Reading a nanobody interface on SdhE

A glutamate, its negative charge next to an arginine's positive one, sits in a helix of SdhE, an FAD assembly factor from Alphaproteobacteria and our target. The site around it includes an oily helical stretch and the end of the chain. Our binder is a nanobody. Every structure and every change in binding described here is a prediction, and none has been measured.

The target: MSSLKETPEARRKRLLWRASHRGMREMDLLLGGFARTHLDRLTGSELDELEAIIGLPDRELMGWILGDHPVPQLQATATLKALLSFRP

The starting nanobody: QVQLVESGGGLVQAGGSLRLSCGASGTDLSIDPAGWYRQASGKQRELVASIFPAGSTSYADSVKGRFTISRDNAKNTVYLQMNSLKPEDTAVYYCKARIYISGAYEIYWGQGTQVTVSS

In silico complex, binder last:
Amino acid sequence: MSSLKETPEARRKRLLWRASHRGMREMDLLLGGFARTHLDRLTGSELDELEAIIGLPDRELMGWILGDHPVPQLQATATLKALLSFRP
Amino acid sequence: QVQLVESGGGLVQAGGSLRLSCGASGTDLSIDPAGWYRQASGKQRELVASIFPAGSTSYADSVKGRFTISRDNAKNTVYLQMNSLKPEDTAVYYCKARIYISGAYEIYWGQGTQVTVSS
């Protein structure tokens, strides 16, 4: 039973799929659009930041977009700031 | 100077209806996404309903089935239709919206409109 590391190409395809298939059109447009636009240029920690964002519940992201809650300091990455400023 | 303006509040008997409107004064910029919030005397402001650009909506459990948020894109106006009103719906109702101005998104609040539901 071997644990194979995900290739960079496989990781990017997985992240794009998850970003684009949230089950909510708003998030598909925003997060999917952001991923389609930026994913090929993200490396290292930026990909880690994006993966963390993709793992968040849609309700949390929607609350940040409308300003219902402040973004916690630990989650206020450059990638999240770019996402929140993205025009789909 | 951009300002959100609510209207449509007032006094109504329990079981009645009101429709609130929210628009941006001084500009025709999109108010998108937007939400309605309310603050009853002595309580924290709470989310009532929100609407997002592709039409997704969300509601507080206490208003589901009675309130409907909608948007008229031509008028750049957000509405809250409030049916089957109860005394516990009495509050100041606020509109909040994200507006894209000069290359950035900014959050704006209206000044509020009073809704009073008498039994």

Numbering is sequential along each chain. Mutations are always in the nanobody, and each variant is compared with the parent sequence, the best design so far.

Which is predicted to bind more strongly, the parent sequence or G55->K/K96->L? G55, in CDR2, grazes the target's E26. K96, in CDR3, lies against target L66, hydrogen-bonds to the L66 and G67 backbone and forms a salt bridge with D68. The parent is predicted to be far stronger. The variant has no reliable pose. Leucine cannot make lysine's polar bonds, though replacing the glycine may also matter.

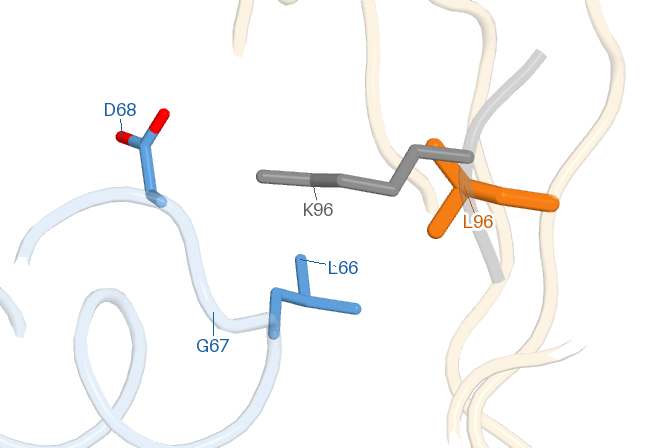
K96->L by L66, G67 and D68, with the old side chain gray, the new one orange and target residues blue. Throughout, dashed lines are the polar contacts of just the one model drawn; the text counts only contacts that most of the models share.

Is P33->V/Y105->L expected to make the nanobody stick better? P33, in CDR1, rests on the target's I65 and L66, and Y105, in CDR3, on its S85 and R87. No, predicted binding stays roughly where it was, and the parent stands. Both replacements keep these contacts, suggesting that neither ring is essential at this stage.

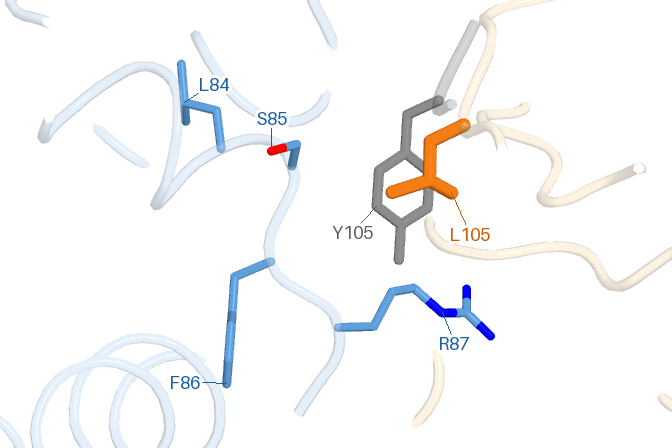
Y105->L beside target L84, S85, F86 and R87.

Does G55->L/Y100->V impair modelled binding? G55 only brushes target E26, while Y100, in CDR3, leans on target R87. Yes, predicted binding weakens. The model cannot place the variant with confidence. Valine may miss the flat contact a ring offers arginine, or leucine may crowd CDR2.

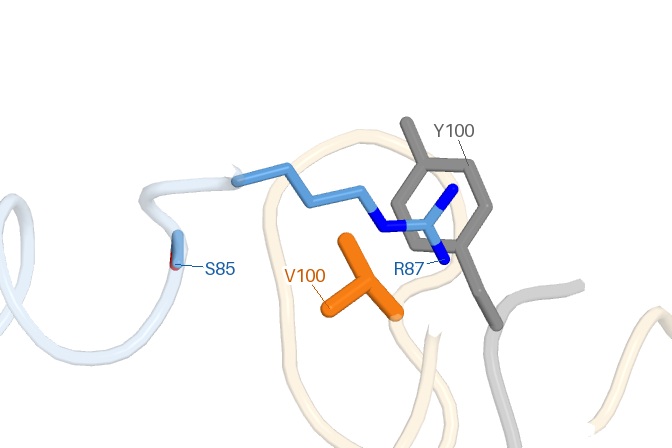
Y100->V near target S85 and R87.

How does P33->Y/F52->R rank against the parent? P33 and the CDR2 residue F52 share the target's I65 and L66, and F52 also covers E26 and M62. The parent is expected to bind more strongly. No dependable pose emerges, perhaps because this oily patch gets extra bulk and a charge at once.

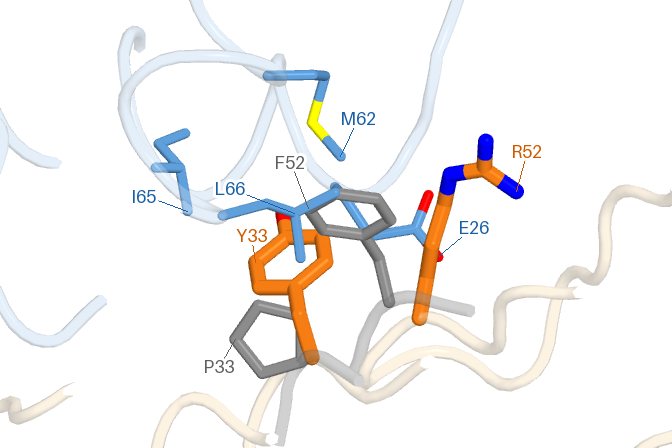
F52->R and P33->Y facing target E26, M62, I65 and L66.

Would S56->R/Y100->D tighten the predicted grip? S56, in CDR2, skims the target's M24 and E26, and Y100 lies on its R87. No, computed binding is far worse. Each new charge seems to complement a target neighbor, yet the variant finds no convincing position. Matching charges on paper may count for less than shape.

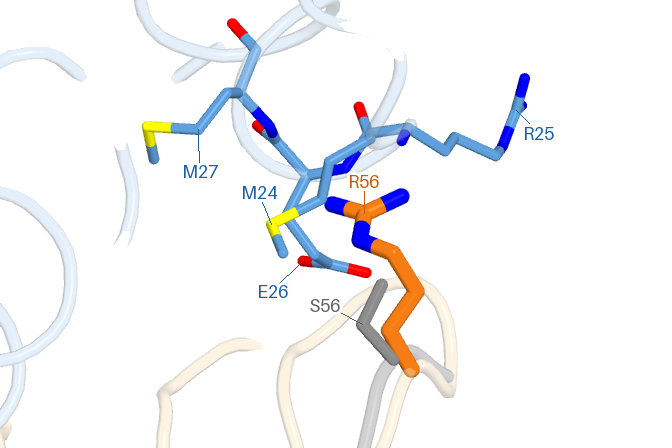
S56->R, laid onto the parent's pose, with target M24, R25, E26 and M27.

Is computed binding harmed by G55->P/Y100->W, which replaces the glycine near target E26 and the tyrosine on target R87? Yes, and severely in the prediction. The pose is uncertain. Proline forbids many backbone shapes open to glycine and could distort CDR2, but the tryptophan's share cannot be separated here.

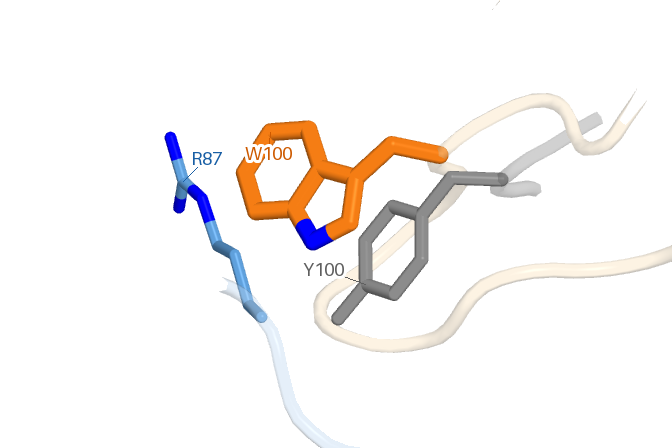
Y100->W next to target R87.

Which is expected to be stronger, the parent or A54->S/S58->R? Both positions are in CDR2: A54 nestles against the target's R25 and E26, bonding to E26 through its backbone, while S58 has no lasting contact. The prediction favors the parent. Without a trustworthy pose, we cannot tell whether the hydroxyl or the long arginine is responsible.

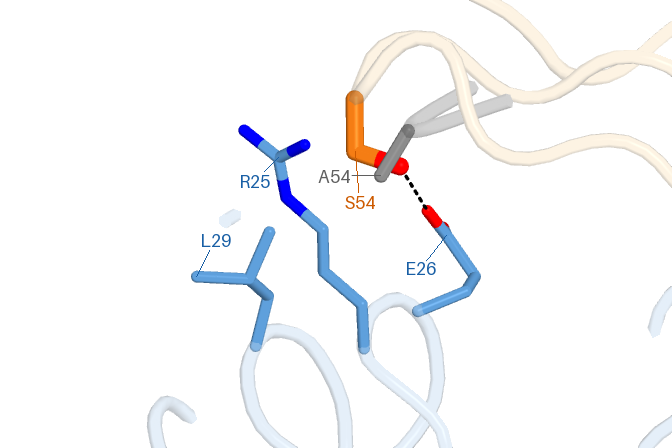
A54->S among target R25, E26 and L29.

Does F52->N/R98->W improve modelled binding? F52 covers the target's oily patch, and R98, in CDR3, lies on target I65 and hydrogen-bonds to the L84 backbone. No, predicted binding falls sharply. The complex is poorly defined. Asparagine offers little nonpolar surface, and tryptophan probably cannot reproduce arginine's bonding.

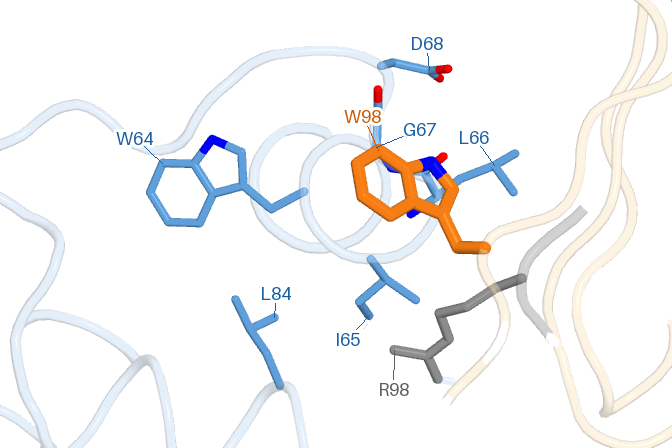
R98->W, laid onto the parent's pose, with target W64, I65, L66, G67, D68 and L84.

Does F52->L/I107->L weaken the computed interaction? F52 spans the target's E26, M62, I65 and L66, while I107, in CDR3, just reaches I65, L66 and G67. Yes, the predicted loss is large. No credible pose appears, although both positions remain hydrophobic. Shape probably matters, perhaps the flat ring at 52.

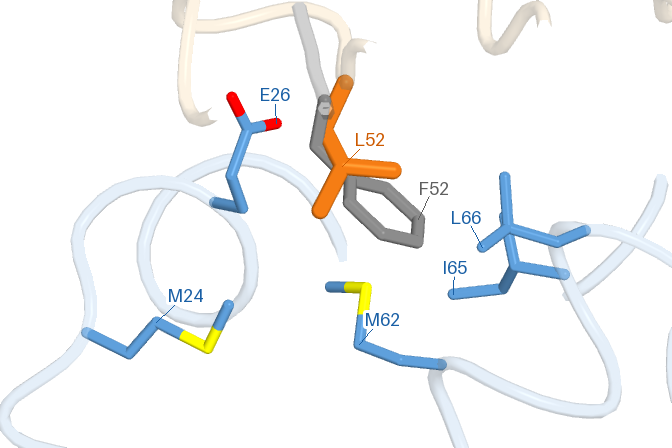
F52->L facing target M24, E26, M62, I65 and L66.

Where does G55->R/R98->Q rank? It replaces the glycine beside target E26 and the arginine that reaches target I65 and L84. The parent is predicted to be much stronger. The variant's placement is unresolved. Glutamine may be too short, and every replacement of G55 has accompanied a loss, although never as a lone mutation.

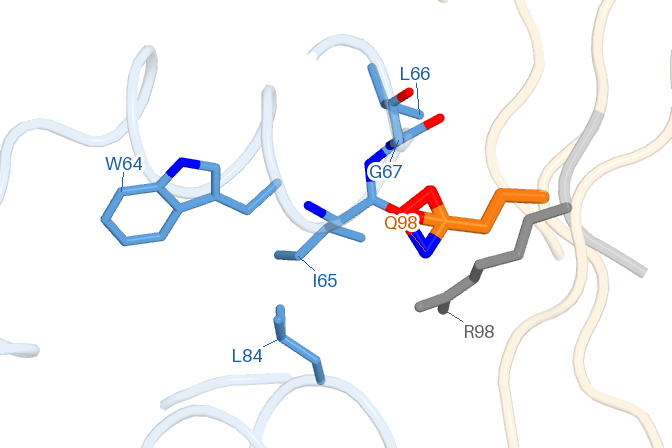
R98->Q near target W64, I65, L66, G67 and L84.

Is P53->R/I107->F expected to help the nanobody hold on? P53, in CDR2, hardly meets target E26, and I107 hardly meets I65, L66 and G67. Yes, predicted binding improves, and this becomes the parent sequence. F107 settles onto the target's L66 and G67, while R53 only grazes E26 and P88. Binder S30 gains a hydrogen bond to target R87, binder L47 meets L66, and binder D32 approaches the like-charged E26. Binder K96 loses its L66 packing and D68 salt bridge, and Y37 its packing on D68. The ring may fill spare room, but the whole interface shifts, so the pair shares the credit.

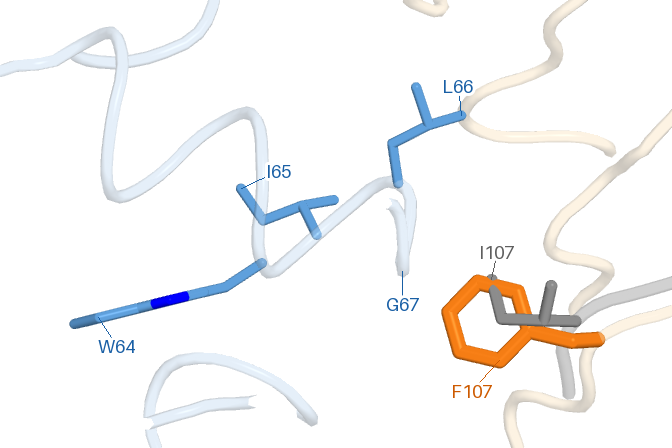
I107->F beside target W64, I65, L66 and G67.

Does R53->K/F107->L cost anything? R53 lightly touches the target's E26 and P88, and F107 covers its L66 and G67. Yes, predicted binding is impaired. L107 keeps only L66, and K53 sits near the positive target R87. The new contacts of binder S30 and L47 vanish. K96 recovers its salt bridge, so that bridge apparently cannot make up for the rest.

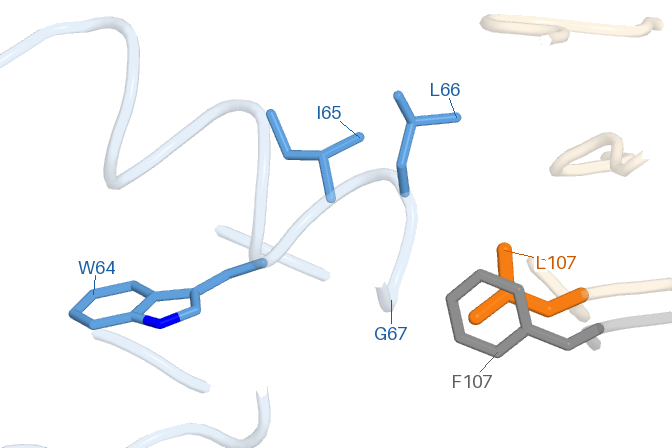
F107->L beside target W64, I65, L66 and G67.

Which is predicted to bind better, the parent or F52->Y/Y100->W? F52 now rests on the target's E26, M62 and I65, and Y100 on its R87. The variant appears stronger in the prediction and becomes the parent. Y52 keeps the ring's contacts, reaches L66 and hydrogen-bonds to the M62 backbone, plausibly through its new hydroxyl. W100 still lies on R87. Its place in this gain suggests that proline was the trouble in G55->P/Y100->W, though the parent has since changed.

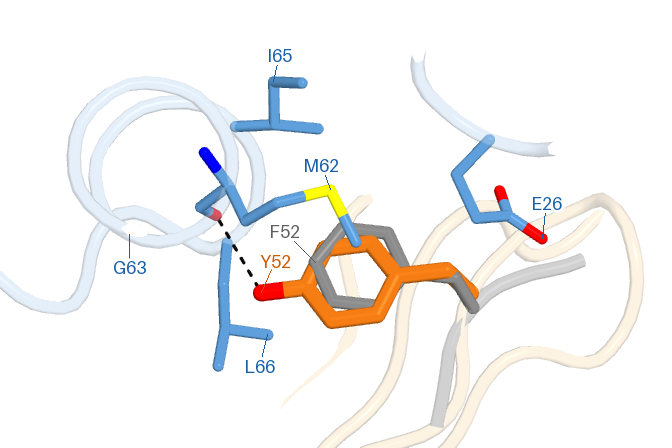
F52->Y with target E26, M62, G63, I65 and L66.

Is P33->A/S56->D expected to make it stick better? P33 sits on the target's I65 and L66, and S56 now presses on E26 with a backbone hydrogen bond. Yes, modelled binding improves, and both mutations carry forward. A33 loosens its contacts, but D56 fits against target M24, R25 and E26, bonding to the backbone of the last two. Binder R98 adds packing and a bond to the I65 backbone, and Y105 a bond to the F86 backbone, while G55 loses a bond to E26. The new bonds may outweigh repulsion between D56 and E26.

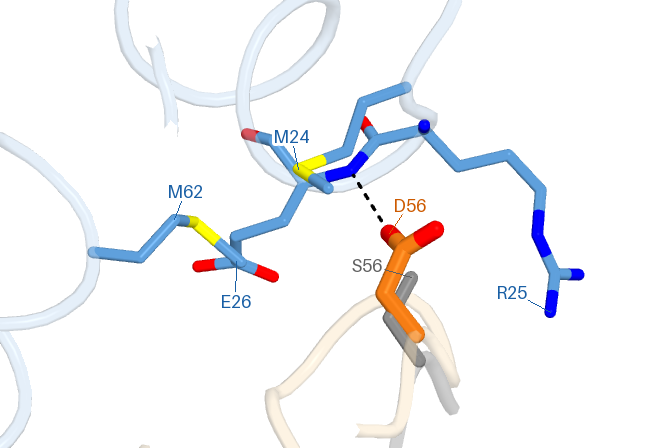
S56->D against target M24, R25, E26 and M62.

Is computed binding impaired by R53->K/Y105->K? R53 now lies on the target's L29 and P88, near R87, with a backbone bond to E26. Y105 covers target S85 and R87 and bonds to the F86 backbone. Yes, predicted binding drops. K53 keeps L29 and the E26 bond but loses P88, and K105 merely skims L84 and S85. Both lysines seem to cover the target's tail less well.

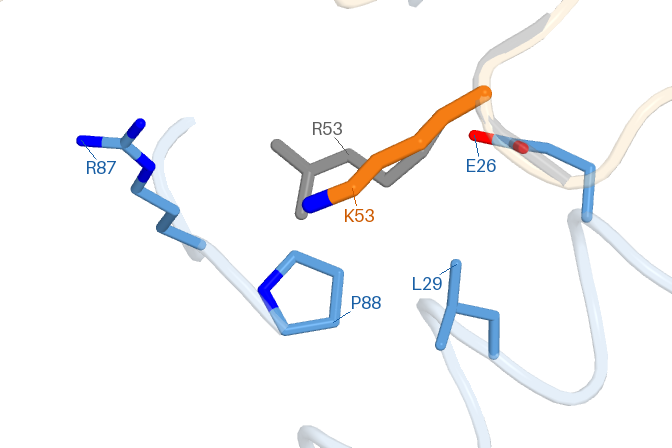
R53->K among target E26, L29, R87 and P88.

How does S30->Y/K96->N compare with the parent? S30, in CDR1, hydrogen-bonds to target R87, and K96 to the backbone of target L66 and G67. The parent is predicted to bind more strongly. Y30 only brushes R87, and the shorter N96 bonds to L66 alone. The lost hydrogen bonds are a likely cause.

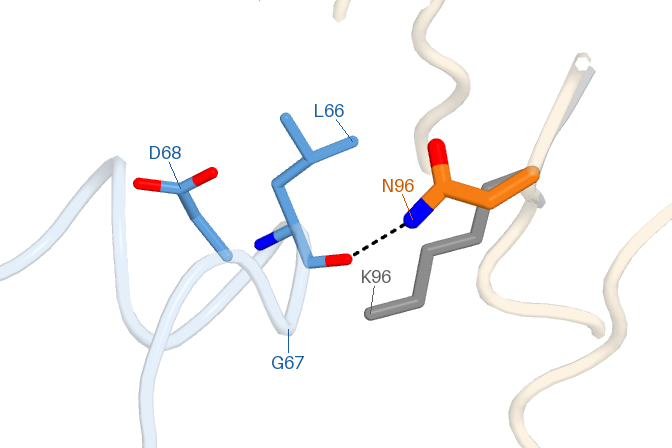
K96->N by target L66, G67 and D68.

Would D56->Q/Y105->N strengthen modelled binding? D56 bonds to the target's R25 and E26 backbone, close to E26's negative charge, and Y105 holds S85, F86 and R87. No, the prediction is far worse. Q56 touches target M24, E26 and M62 without those bonds, and N105 has no stable contact. Removing the repulsion apparently does not repay these losses.

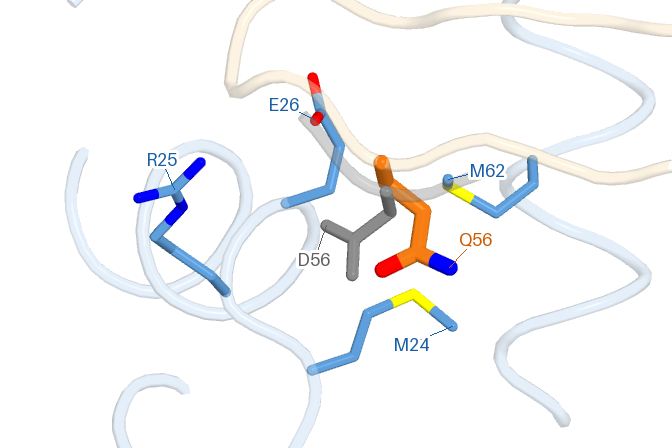
D56->Q with target M24, R25, E26 and M62.

Does D32->K/A54->G damage computed binding? D32, in CDR1, sits near the like-charged target E26, while A54 fits against R25 and E26 with backbone bonds to both. Yes, predicted binding suffers greatly. K32 reaches target I65 and bonds to the L84 backbone, but G54 keeps only its R25 bond. Binder S30 loses its bond to R87, and R53 its bond to E26. Either mutation could have unseated the loops.

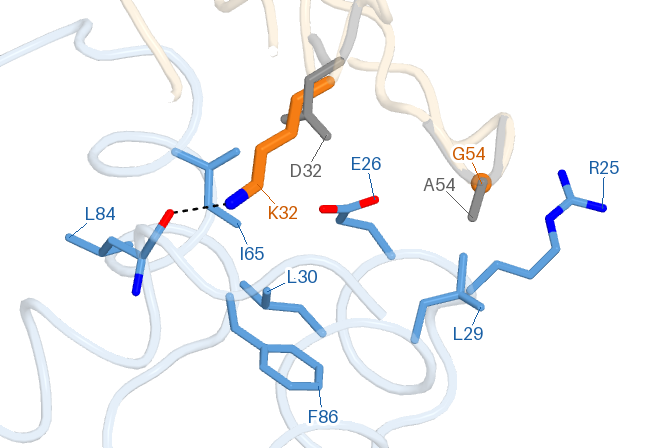
A54->G and D32->K with target R25, E26, L29, L30, I65, L84 and F86.

The best design carries P33->A/F52->Y/P53->R/S56->D/Y100->W/I107->F. It has a confidently modelled interface and is predicted to bind far better than the start.

Its sequence: QVQLVESGGGLVQAGGSLRLSCGASGTDLSIDAAGWYRQASGKQRELVASIYRAGDTSYADSVKGRFTISRDNAKNTVYLQMNSLKPEDTAVYYCKARIWISGAYEFYWGQGTQVTVSS

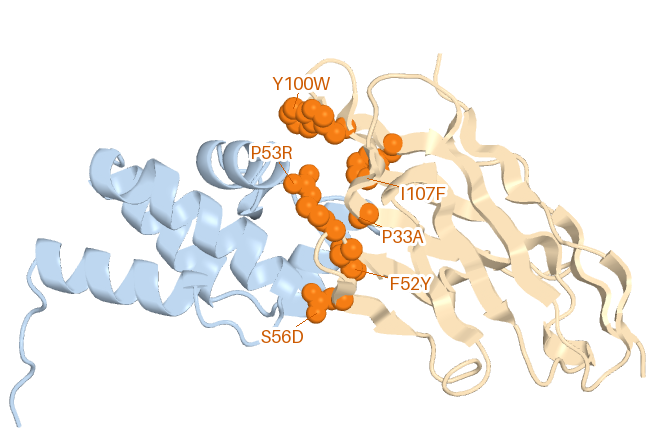
The final complex, with the target pale blue, the nanobody pale orange and side chains that differ from the start as orange spheres.

So what does this target want? Since mutations came in pairs, each preference is an inference. Over the target's M62, I65, L66 and G67, the predictions favor aromatic rings, Y52 and F107, with a small residue at binder position 33. At target R25 and E26, they favor a close, hydrogen-bonded CDR2 of R53, A54, G55 and D56. Long, positive K96 and R98 suit the exposed backbone around target I65 to G67 and at L84. Along the target's tail, S30 supplies a hydrogen bond to R87, while W100 and Y105 supply broad surfaces.

The predictions discourage replacing G55, removing the ring at 52, shortening 96 or 98, and putting lysine or asparagine at 105. They also discourage choosing by charge alone: the favored design gives up a salt bridge and tolerates like charges near target E26 and R87, while gaining packing and hydrogen bonds to the target's backbone.